The binder covers a surface formed by helices, strands and loops of a two-domain glycosyltransferase from Gammaproteobacteria, where exposed backbone lies among aromatic and charged side chains. The sequence shown may be just one domain of the enzyme.

Target: MSNRLSVVMIAKNAADLLPDCLGSVSWADEIIVLDSGSTDNTVELARRLGAQVYTHTDWRGYGIQRQRAQDYATGDWVLMIDTDERVTPELRQAILKVLDAPQRGAIYSIARRNYFLGRFMRHSGWYPDRVLRLYERAPLPL

Starting design, a 77-residue minibinder: MSWPSYVIRVERVGNRYRVTVTADERGFSLPITARDASDVVFYVRIIQYLMARAGLRNANKKEIERLLERLLEDERR

Modelled complex:
Amino acid sequence: MSNRLSVVMIAKNAADLLPDCLGSVSWADEIIVLDSGSTDNTVELARRLGAQVYTHTDWRGYGIQRQRAQDYATGDWVLMIDTDERVTPELRQAILKVLDAPQRGAIYSIARRNYFLGRFMRHSGWYPDRVLRLYERAPLPL
Amino acid sequence: MSWPSYVIRVERVGNRYRVTVTADERGFSLPITARDASDVVFYVRIIQYLMARAGLRNANKKEIERLLERLLEDERR
């Protein structure tokens, strides 16, 4: 059994960055790009590279845009990244290992998965450059 | 102090924020870089939700709720 992964990102004028970013996550089950009002080729390029692209130009901060982007995701897990980030082969393997974890003890398994992923992220070479944001997708309390 | 618990810390680092979740006395820490006040609120709410589902208690809940309230007030300006 596998857990589906949605990679989620917000973008604006990121055409130069997208090939490397999206290429590094092409193995994900779903890629969501929320465009914040690009004036370059960001939207067309993201679509060509396999992302589902949505546009929201009413900027009210990074967190609001991330929530808007995440609301389009349908996977069991979310990887929230920025367009200037890349998923290394080592980080890919760490994520895939988490996604193959047992289904038992949903509440406890979520905490152990988050703890376990933190350790893998440190050993996978993501530190010190970027803090990876991998978490189980679920409705957030308002 | 009851078992098991976690602490959230938020510190400003340049023009960004570092949100850190620290669980238990063994010092496990999960840092997250947040870009602005709304981003801090986004990640803190995710952390609180996931940790509550896992049965962990937020040991500094009152401090964090006051911080989120201040951040939301600043965002309305």

All structures and binding outcomes here are computational estimates, and none has been measured. Every mutation is in the binder, and target residues are identified as such. Each trial modifies the best design so far, initially the starting design, and is compared with it.

## Trial 1: The first helix and beyond

Problem: What does Phe42→Trp/Ile46→Leu/Ala54→Lys/Leu56→Val do?

Solution: It scores level with the starting design and is not kept. Phe42 lies against target Gly63, Arg66, Gln67, Gln70 and Met80. In a shifted pose, Trp42 loses target Gln70 but reaches Tyr135 and Leu142 and hydrogen-bonds to Gln67. Leu46 preserves contact with target Tyr135, Lys54 trades target Ile107 for Gly105, and Val56 stays clear. Another aromatic seems tolerable at 42.

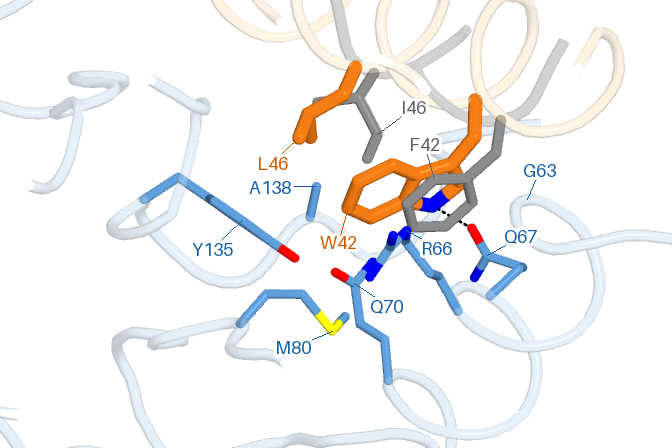
Phe42→Trp/Ile46→Leu near target Arg66, Gln67 and Tyr135, with old side chains gray, new ones orange and target residues blue. Throughout, dashed lines are the polar contacts of just the one model drawn; the discussion ignores those that don't recur across predictions.

## Trial 2: Positions 32, 39, 43 and 49

Problem: How does Ile32→Ala/Asp39→Ala/Tyr43→Leu/Tyr49→Glu fare?

Solution: It scores far below the starting design and is dropped. No reliable pose emerges, so only the old contacts offer clues. Asp39 forms a salt bridge with target Arg66, Tyr43 leans on that arginine, and Tyr49 meets target Ala138. Alanine cannot supply the charge pair, a plausible cause, though the other mutations may contribute.

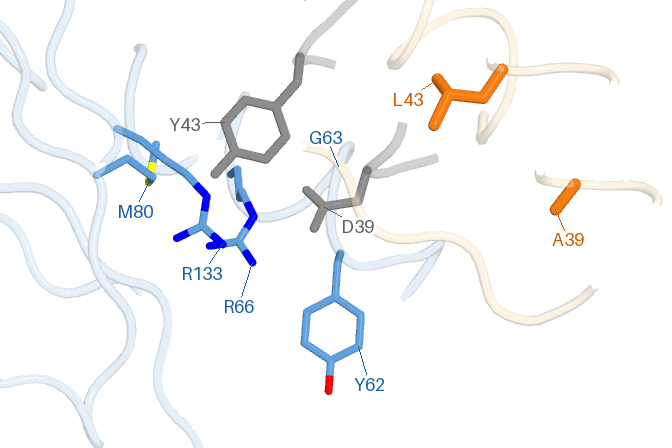
Asp39→Ala/Tyr43→Leu, overlaid on the earlier pose, near target Tyr62, Gly63 and Arg66.

## Trial 3: Strand, loop and helix

Problem: What follows from Ile32→Met/Arg35→Gln/Phe42→Leu/Leu50→Phe?

Solution: The variant underperforms in silico and is set aside. Leu42 retains target Gly63 and Arg66 but loses Gln67, Gln70 and Met80, suggesting that it covers this patch less well than a ring. Gln35 gives up arginine's hydrogen bond to target Tyr62 and salt bridge to Asp82. Phe50 exchanges target Ile110 for Glu136, while Met32 has no lasting contact. The individual effects cannot be separated.

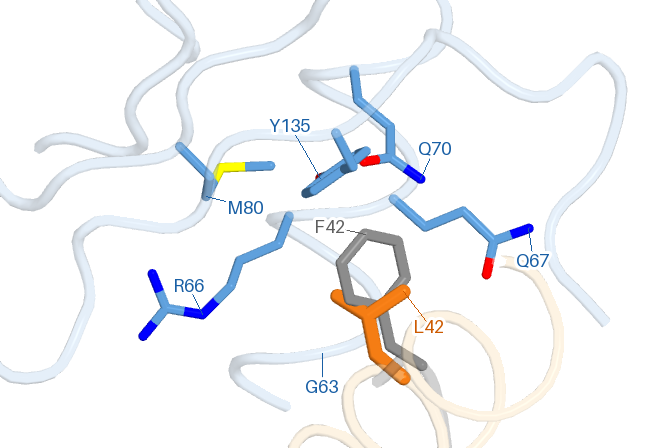
Phe42→Leu beside target Gly63, Arg66, Gln67, Gln70 and Met80.

## Trial 4: Positions 32, 33, 39 and 53

Problem: Where does Ile32→Leu/Thr33→Asp/Asp39→Phe/Arg53→Ser rank?

Solution: It falls far below the starting design and is discarded, with no dependable placement predicted. Originally, Thr33 grazes target Val131 and Arg53 rests against target Ile110. Phe39 puts a bulky, uncharged ring where aspartate pairs with target Arg66. Position 39 is again a suspect, though it has not changed alone.

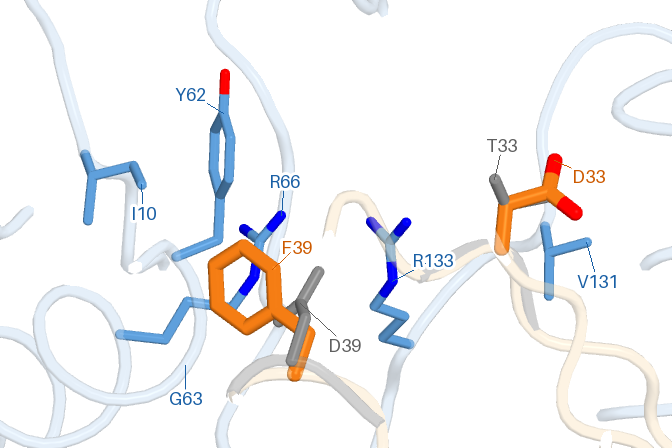
Asp39→Phe/Thr33→Asp, superimposed on the earlier pose, near target Tyr62, Arg66 and Val131.

## Trial 5: The loop before the first helix

Problem: What is the effect of Arg35→Glu?

Solution: It outperforms the starting design in silico and becomes the best design so far. Glu35 stays against target Tyr62, but arginine's hydrogen bond to that residue and salt bridge to target Asp82 disappear. The binder resettles, bringing Phe28 against target Ala111 and Ser38 against target Gly61. Removing a positive charge near target Arg66 may outweigh the lost bonds, although the contacts do not establish this.

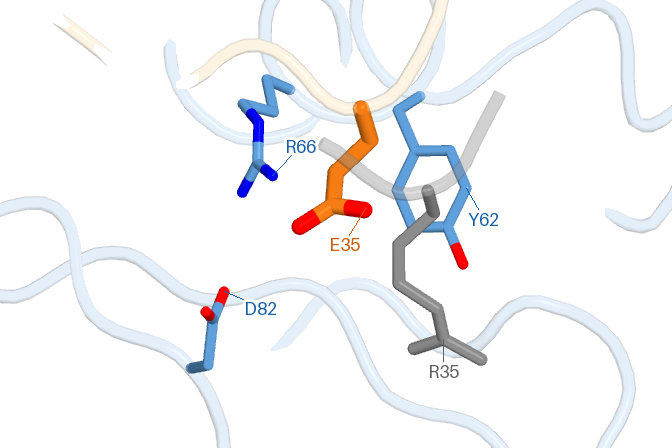
Arg35→Glu with target Tyr62, Arg66 and Asp82.

## Trial 6: The third strand

Problem: Does Pro31→Val change anything?

Solution: The score is essentially unchanged, and proline stays. Pro31 only brushes target Val131, and valine skims target Pro128, Asp129 and Val131. Valine generally suits a strand better than proline, but such glancing contacts probably contribute little either way.

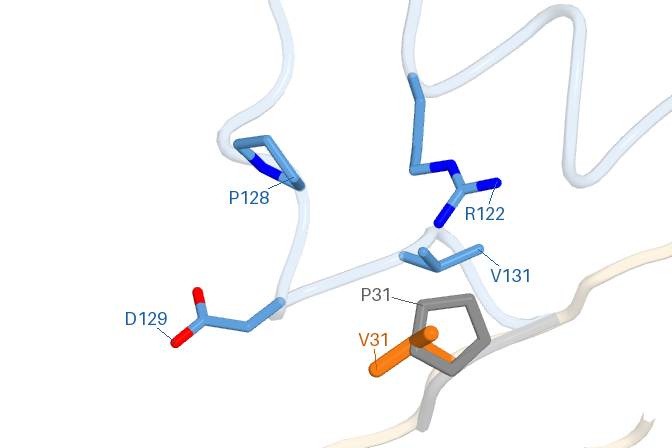
Pro31→Val, with the old binder overlaid on the new pose, near target Pro128, Asp129 and Val131.

## Trial 7: Positions 16, 35, 43 and 45

Problem: How does Arg16→Tyr/Glu35→Ile/Tyr43→Asp/Arg45→Ser compare?

Solution: It scores far below the best design so far and is rejected. Its placement is too uncertain to describe. Beforehand, Arg16 and Arg45 have no persistent target partner, Glu35 meets target Tyr62, and Tyr43 lightly touches target Arg66. Replacing that ring with a small, charged aspartate could be costly, but the old contacts do not explain so large a fall.

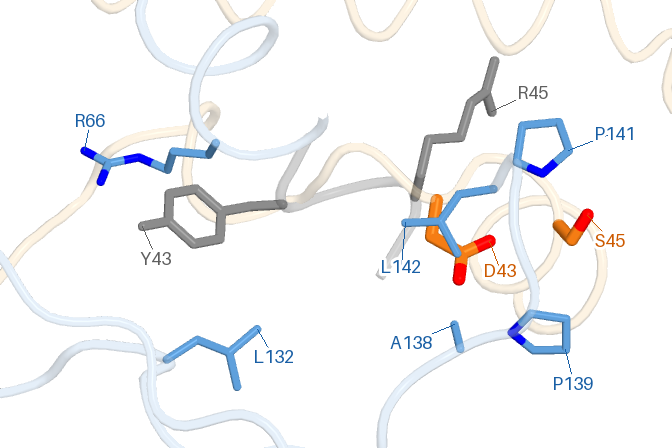
Tyr43→Asp/Arg45→Ser, placed on the earlier pose, near target Arg66, Leu132 and Pro141.

## Trial 8: Positions 16, 38, 43 and 51

Problem: What happens with Arg16→Glu/Ser38→Asp/Tyr43→Met/Met51→Leu?

Solution: This set underperforms heavily in silico, yields no trustworthy pose and is dropped. Ser38 ordinarily hydrogen-bonds to the backbone of target Tyr62 and Gly63, and a charged aspartate may fit poorly in such close quarters. The set also removes the ring at 43 and alters Met51, which contacts target Ile107, so the cause remains open.

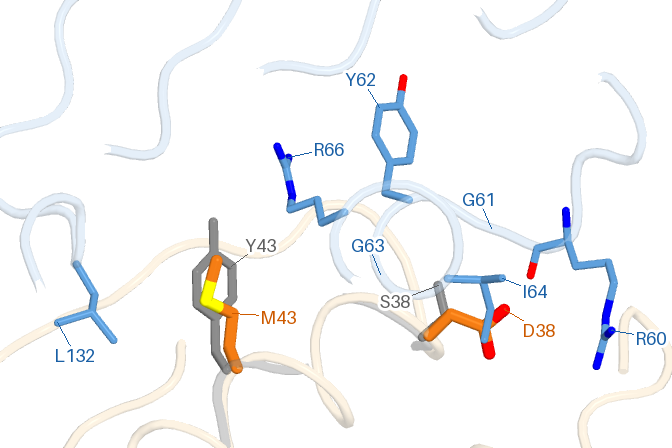
Ser38→Asp/Tyr43→Met, overlaid on the earlier pose, near target Gly61, Tyr62, Gly63 and Arg66.

## Trial 9: The loop after the first helix

Problem: How does Leu56→Val fare by itself?

Solution: It scores about the same and is not adopted. In the best design so far, Leu56 reaches target Ile107. The shorter valine does not, and Phe28 leaves target Ala111 as the binder moves. These outlying contacts appear dispensable.

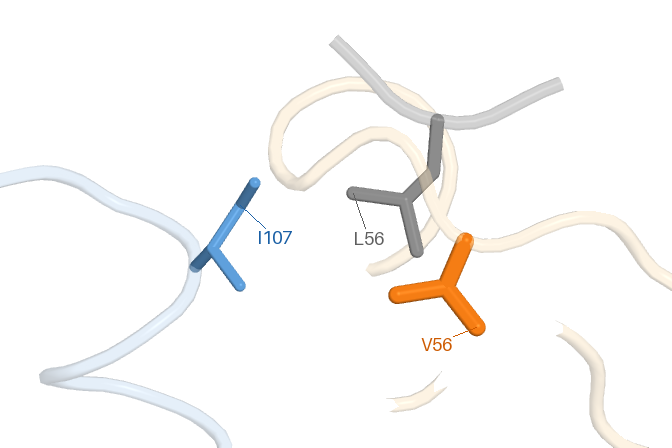
Leu56→Val beside target Ile107.

## Trial 10: Strands and helix

Problem: What comes of Val21→Ala/Pro31→Val/Ser38→Thr/Tyr43→Trp?

Solution: It scores above the best design so far, and all four mutations are carried forward. Where Tyr43 only grazes target Arg66, the broader Trp43 lies against target Arg66, Met80 and Tyr135. Thr38 preserves the hydrogen bonds to the target backbone at Tyr62 and Gly63, and with its extra methyl group reaches target Ile64. Ala21 loses a faint touch on target Ile107, and Val31 remains marginal, consistent with trial 6. Fuller packing at 38 and 43 is a likely explanation, but neither mutation is tested alone.

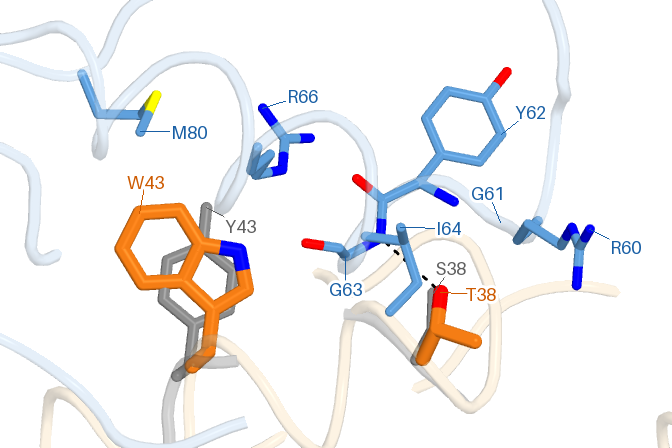
Ser38→Thr/Tyr43→Trp among target Tyr62, Gly63, Ile64, Arg66 and Met80.

## Trial 11: A ring at position 35

Problem: What does Glu35→Phe do?

Solution: It ties with the best design so far, so glutamate remains. Phe35 keeps the contact with target Tyr62 and adds one with target Asp82. Since an uncharged ring does about as well, the gain in trial 5 may owe more to losing arginine than to acquiring a negative charge.

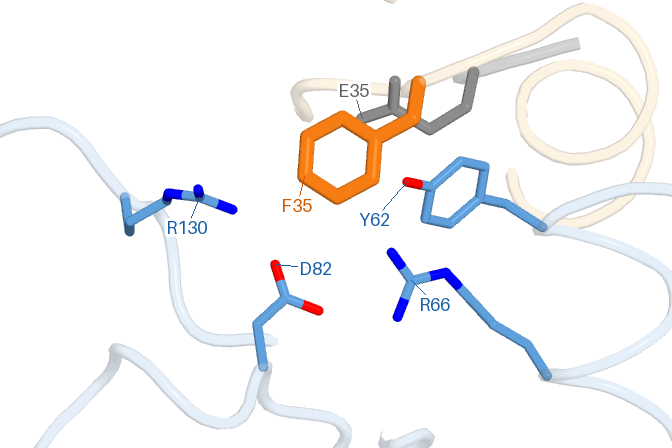
Glu35→Phe near target Tyr62, Arg66, Asp82 and Arg130.

## Trial 12: A charge at position 28

Problem: How does the design respond to Phe28→Glu?

Solution: The score hardly moves, and the mutation is not retained. Phe28, in the third strand, now only skims target Gly125, and glutamate finds no stable partner. That so different a side chain is tolerated suggests this position lies outside the core interface.

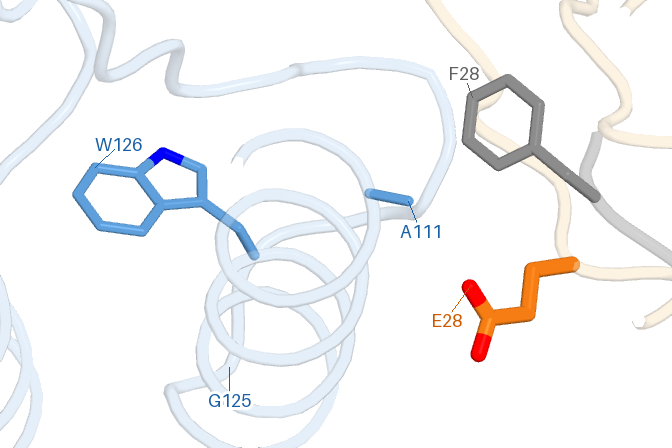
Phe28→Glu near target Ala111, Gly125 and Trp126.

## Trial 13: Aliphatic side chains

Problem: Where does Glu35→Leu/Phe42→Ile/Ile46→Leu/Leu50→Met rank?

Solution: It scores below the best design so far and is discarded. Ile42 loses target Gln67, Gln70 and Met80, as leucine did in trial 3, while gaining target Leu142. Leu35 still meets target Tyr62, and Leu46 and Met50 keep target Tyr135. As the binder shifts, Val41, Arg45 and Leu46 pick up target contacts between Leu140 and Leu142, evidently without compensating. Losing the ring at 42 may be responsible, though both sets also alter 35 and 50.

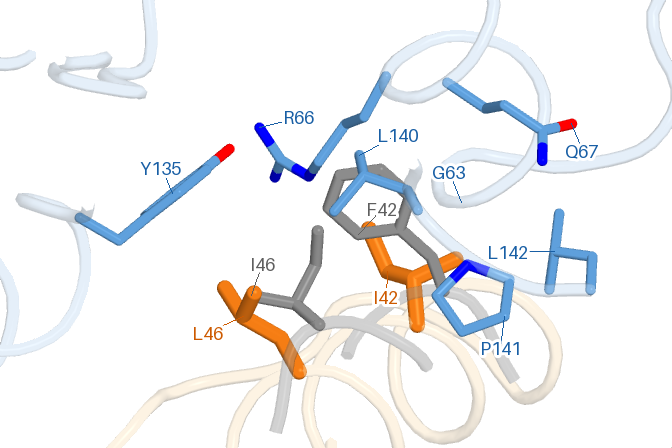
Phe42→Ile/Ile46→Leu with target Arg66, Gln67, Tyr135 and Leu142.

## Trial 14: Positions 28, 33, 46 and 54

Problem: What results from Phe28→Glu/Thr33→Leu/Ile46→Val/Ala54→Gly?

Solution: The variant scores on a par with the best design so far and is not kept. Val46 maintains isoleucine's contact with target Tyr135. In a changed pose, Glu28 meets target Met121, Leu33 brushes target Asp129 and Arg130, and Gly54 skims target Arg104 and Gly105. Leu30 and Leu50 also reach target Ile107. Extra contacts around the rim bring no net predicted benefit.

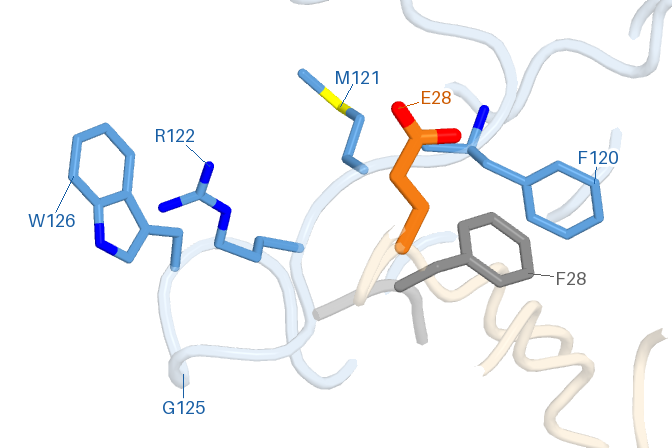
Phe28→Glu near target Met121, Gly125 and Trp126.

## Trial 15: Positions 28, 36, 39 and 53

Problem: How does Phe28→Tyr/Asp36→Glu/Asp39→Lys/Arg53→His perform?

Solution: It underperforms by a wide margin in silico and is rejected, with no credible pose to inspect. Lys39 would put a positive charge beside target Arg66, replacing attraction with repulsion. The longer Glu36 could disturb aspartate's hydrogen bond to the backbone of target Tyr62, and His53 probably forfeits the salt bridge Arg53 now makes with target Glu136. Any of these might contribute.

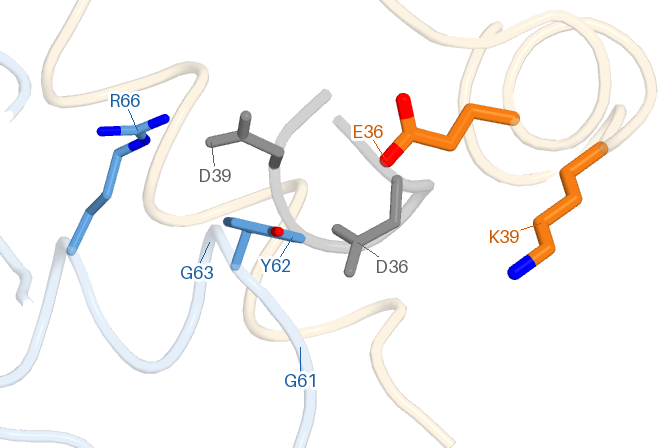
Asp39→Lys/Asp36→Glu, superimposed on the earlier pose, near target Gly61, Tyr62, Gly63 and Arg66.

## Trial 16: A branched side chain at position 35

Problem: What does Glu35→Ile do alone?

Solution: It scores much like the best design so far, which stays in place. Isoleucine preserves contact with target Tyr62, although Asp36 slips from target Gly61 and Asp39 from target Gly63. This tolerance suggests that Ile35 was not the main cause of the fall in trial 7, though the surrounding design has since changed.

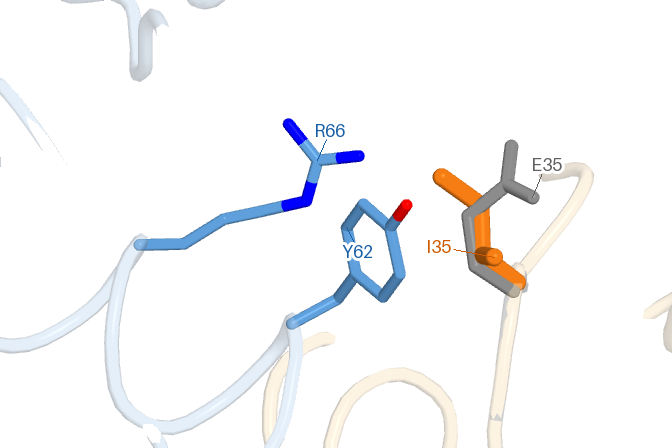
Glu35→Ile beside target Tyr62 and Arg66.

## Trial 17: An amide at position 39

Problem: What is the effect of Asp39→Asn?

Solution: It scores below the best design so far and is not adopted. Asn39 still meets target Tyr62 and Gly63, but a hydrogen bond replaces the salt bridge to target Arg66. Trp43 loses contact with that arginine, and a new salt bridge to it from Glu35 does not restore the score. Because asparagine is close to aspartate in size, this points to negative charge at 39 as important, in line with trials 2, 4 and 15.

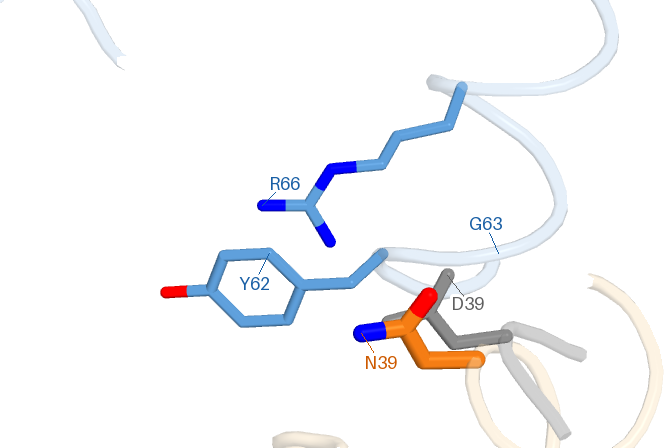
Asp39→Asn with target Tyr62, Gly63 and Arg66.

## What the predictions favor

The best design overall comes from trial 10 and carries Val21→Ala/Pro31→Val/Arg35→Glu/Ser38→Thr/Tyr43→Trp. It outperforms the starting design in silico, and its interface is predicted with confidence.

Final design: MSWPSYVIRVERVGNRYRVTATADERGFSLVITAEDATDVVFWVRIIQYLMARAGLRNANKKEIERLLERLLEDERR

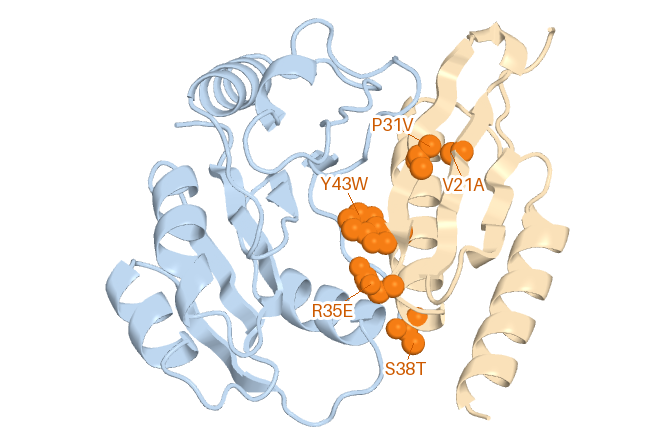
The whole final complex, with the target pale blue, the binder pale orange and side chains that differ from the start as orange spheres.

The modelled interface rests on the binder's first helix and the loop before it. The best-supported preference is aspartate at 39, paired with target Arg66. Nearby, the predictions favor keeping Asp36 and a small hydroxyl side chain at 38, which hydrogen-bond to exposed target backbone around Tyr62.

Evidence from grouped mutations favors an aromatic at 42, over target Gly63, Arg66, Gln67 and Met80, and tryptophan at 43, spanning target Arg66, Met80 and Tyr135. Farther along, aliphatic side chains at 46 and 50 cover target Tyr135, with isoleucine, leucine or valine tolerated at 46. Tyr49 meets target Ala138 and Arg53 pairs with target Glu136, although neither is tested alone.

Position 35 accepts glutamate, phenylalanine or isoleucine against target Tyr62, and positions 28, 31 and 56 appear forgiving. The predictions argue against arginine at 35 and against removing or reversing the charge at 39. More tentatively, they discourage aspartate at 38 and the loss of either aromatic ring at 42 and 43.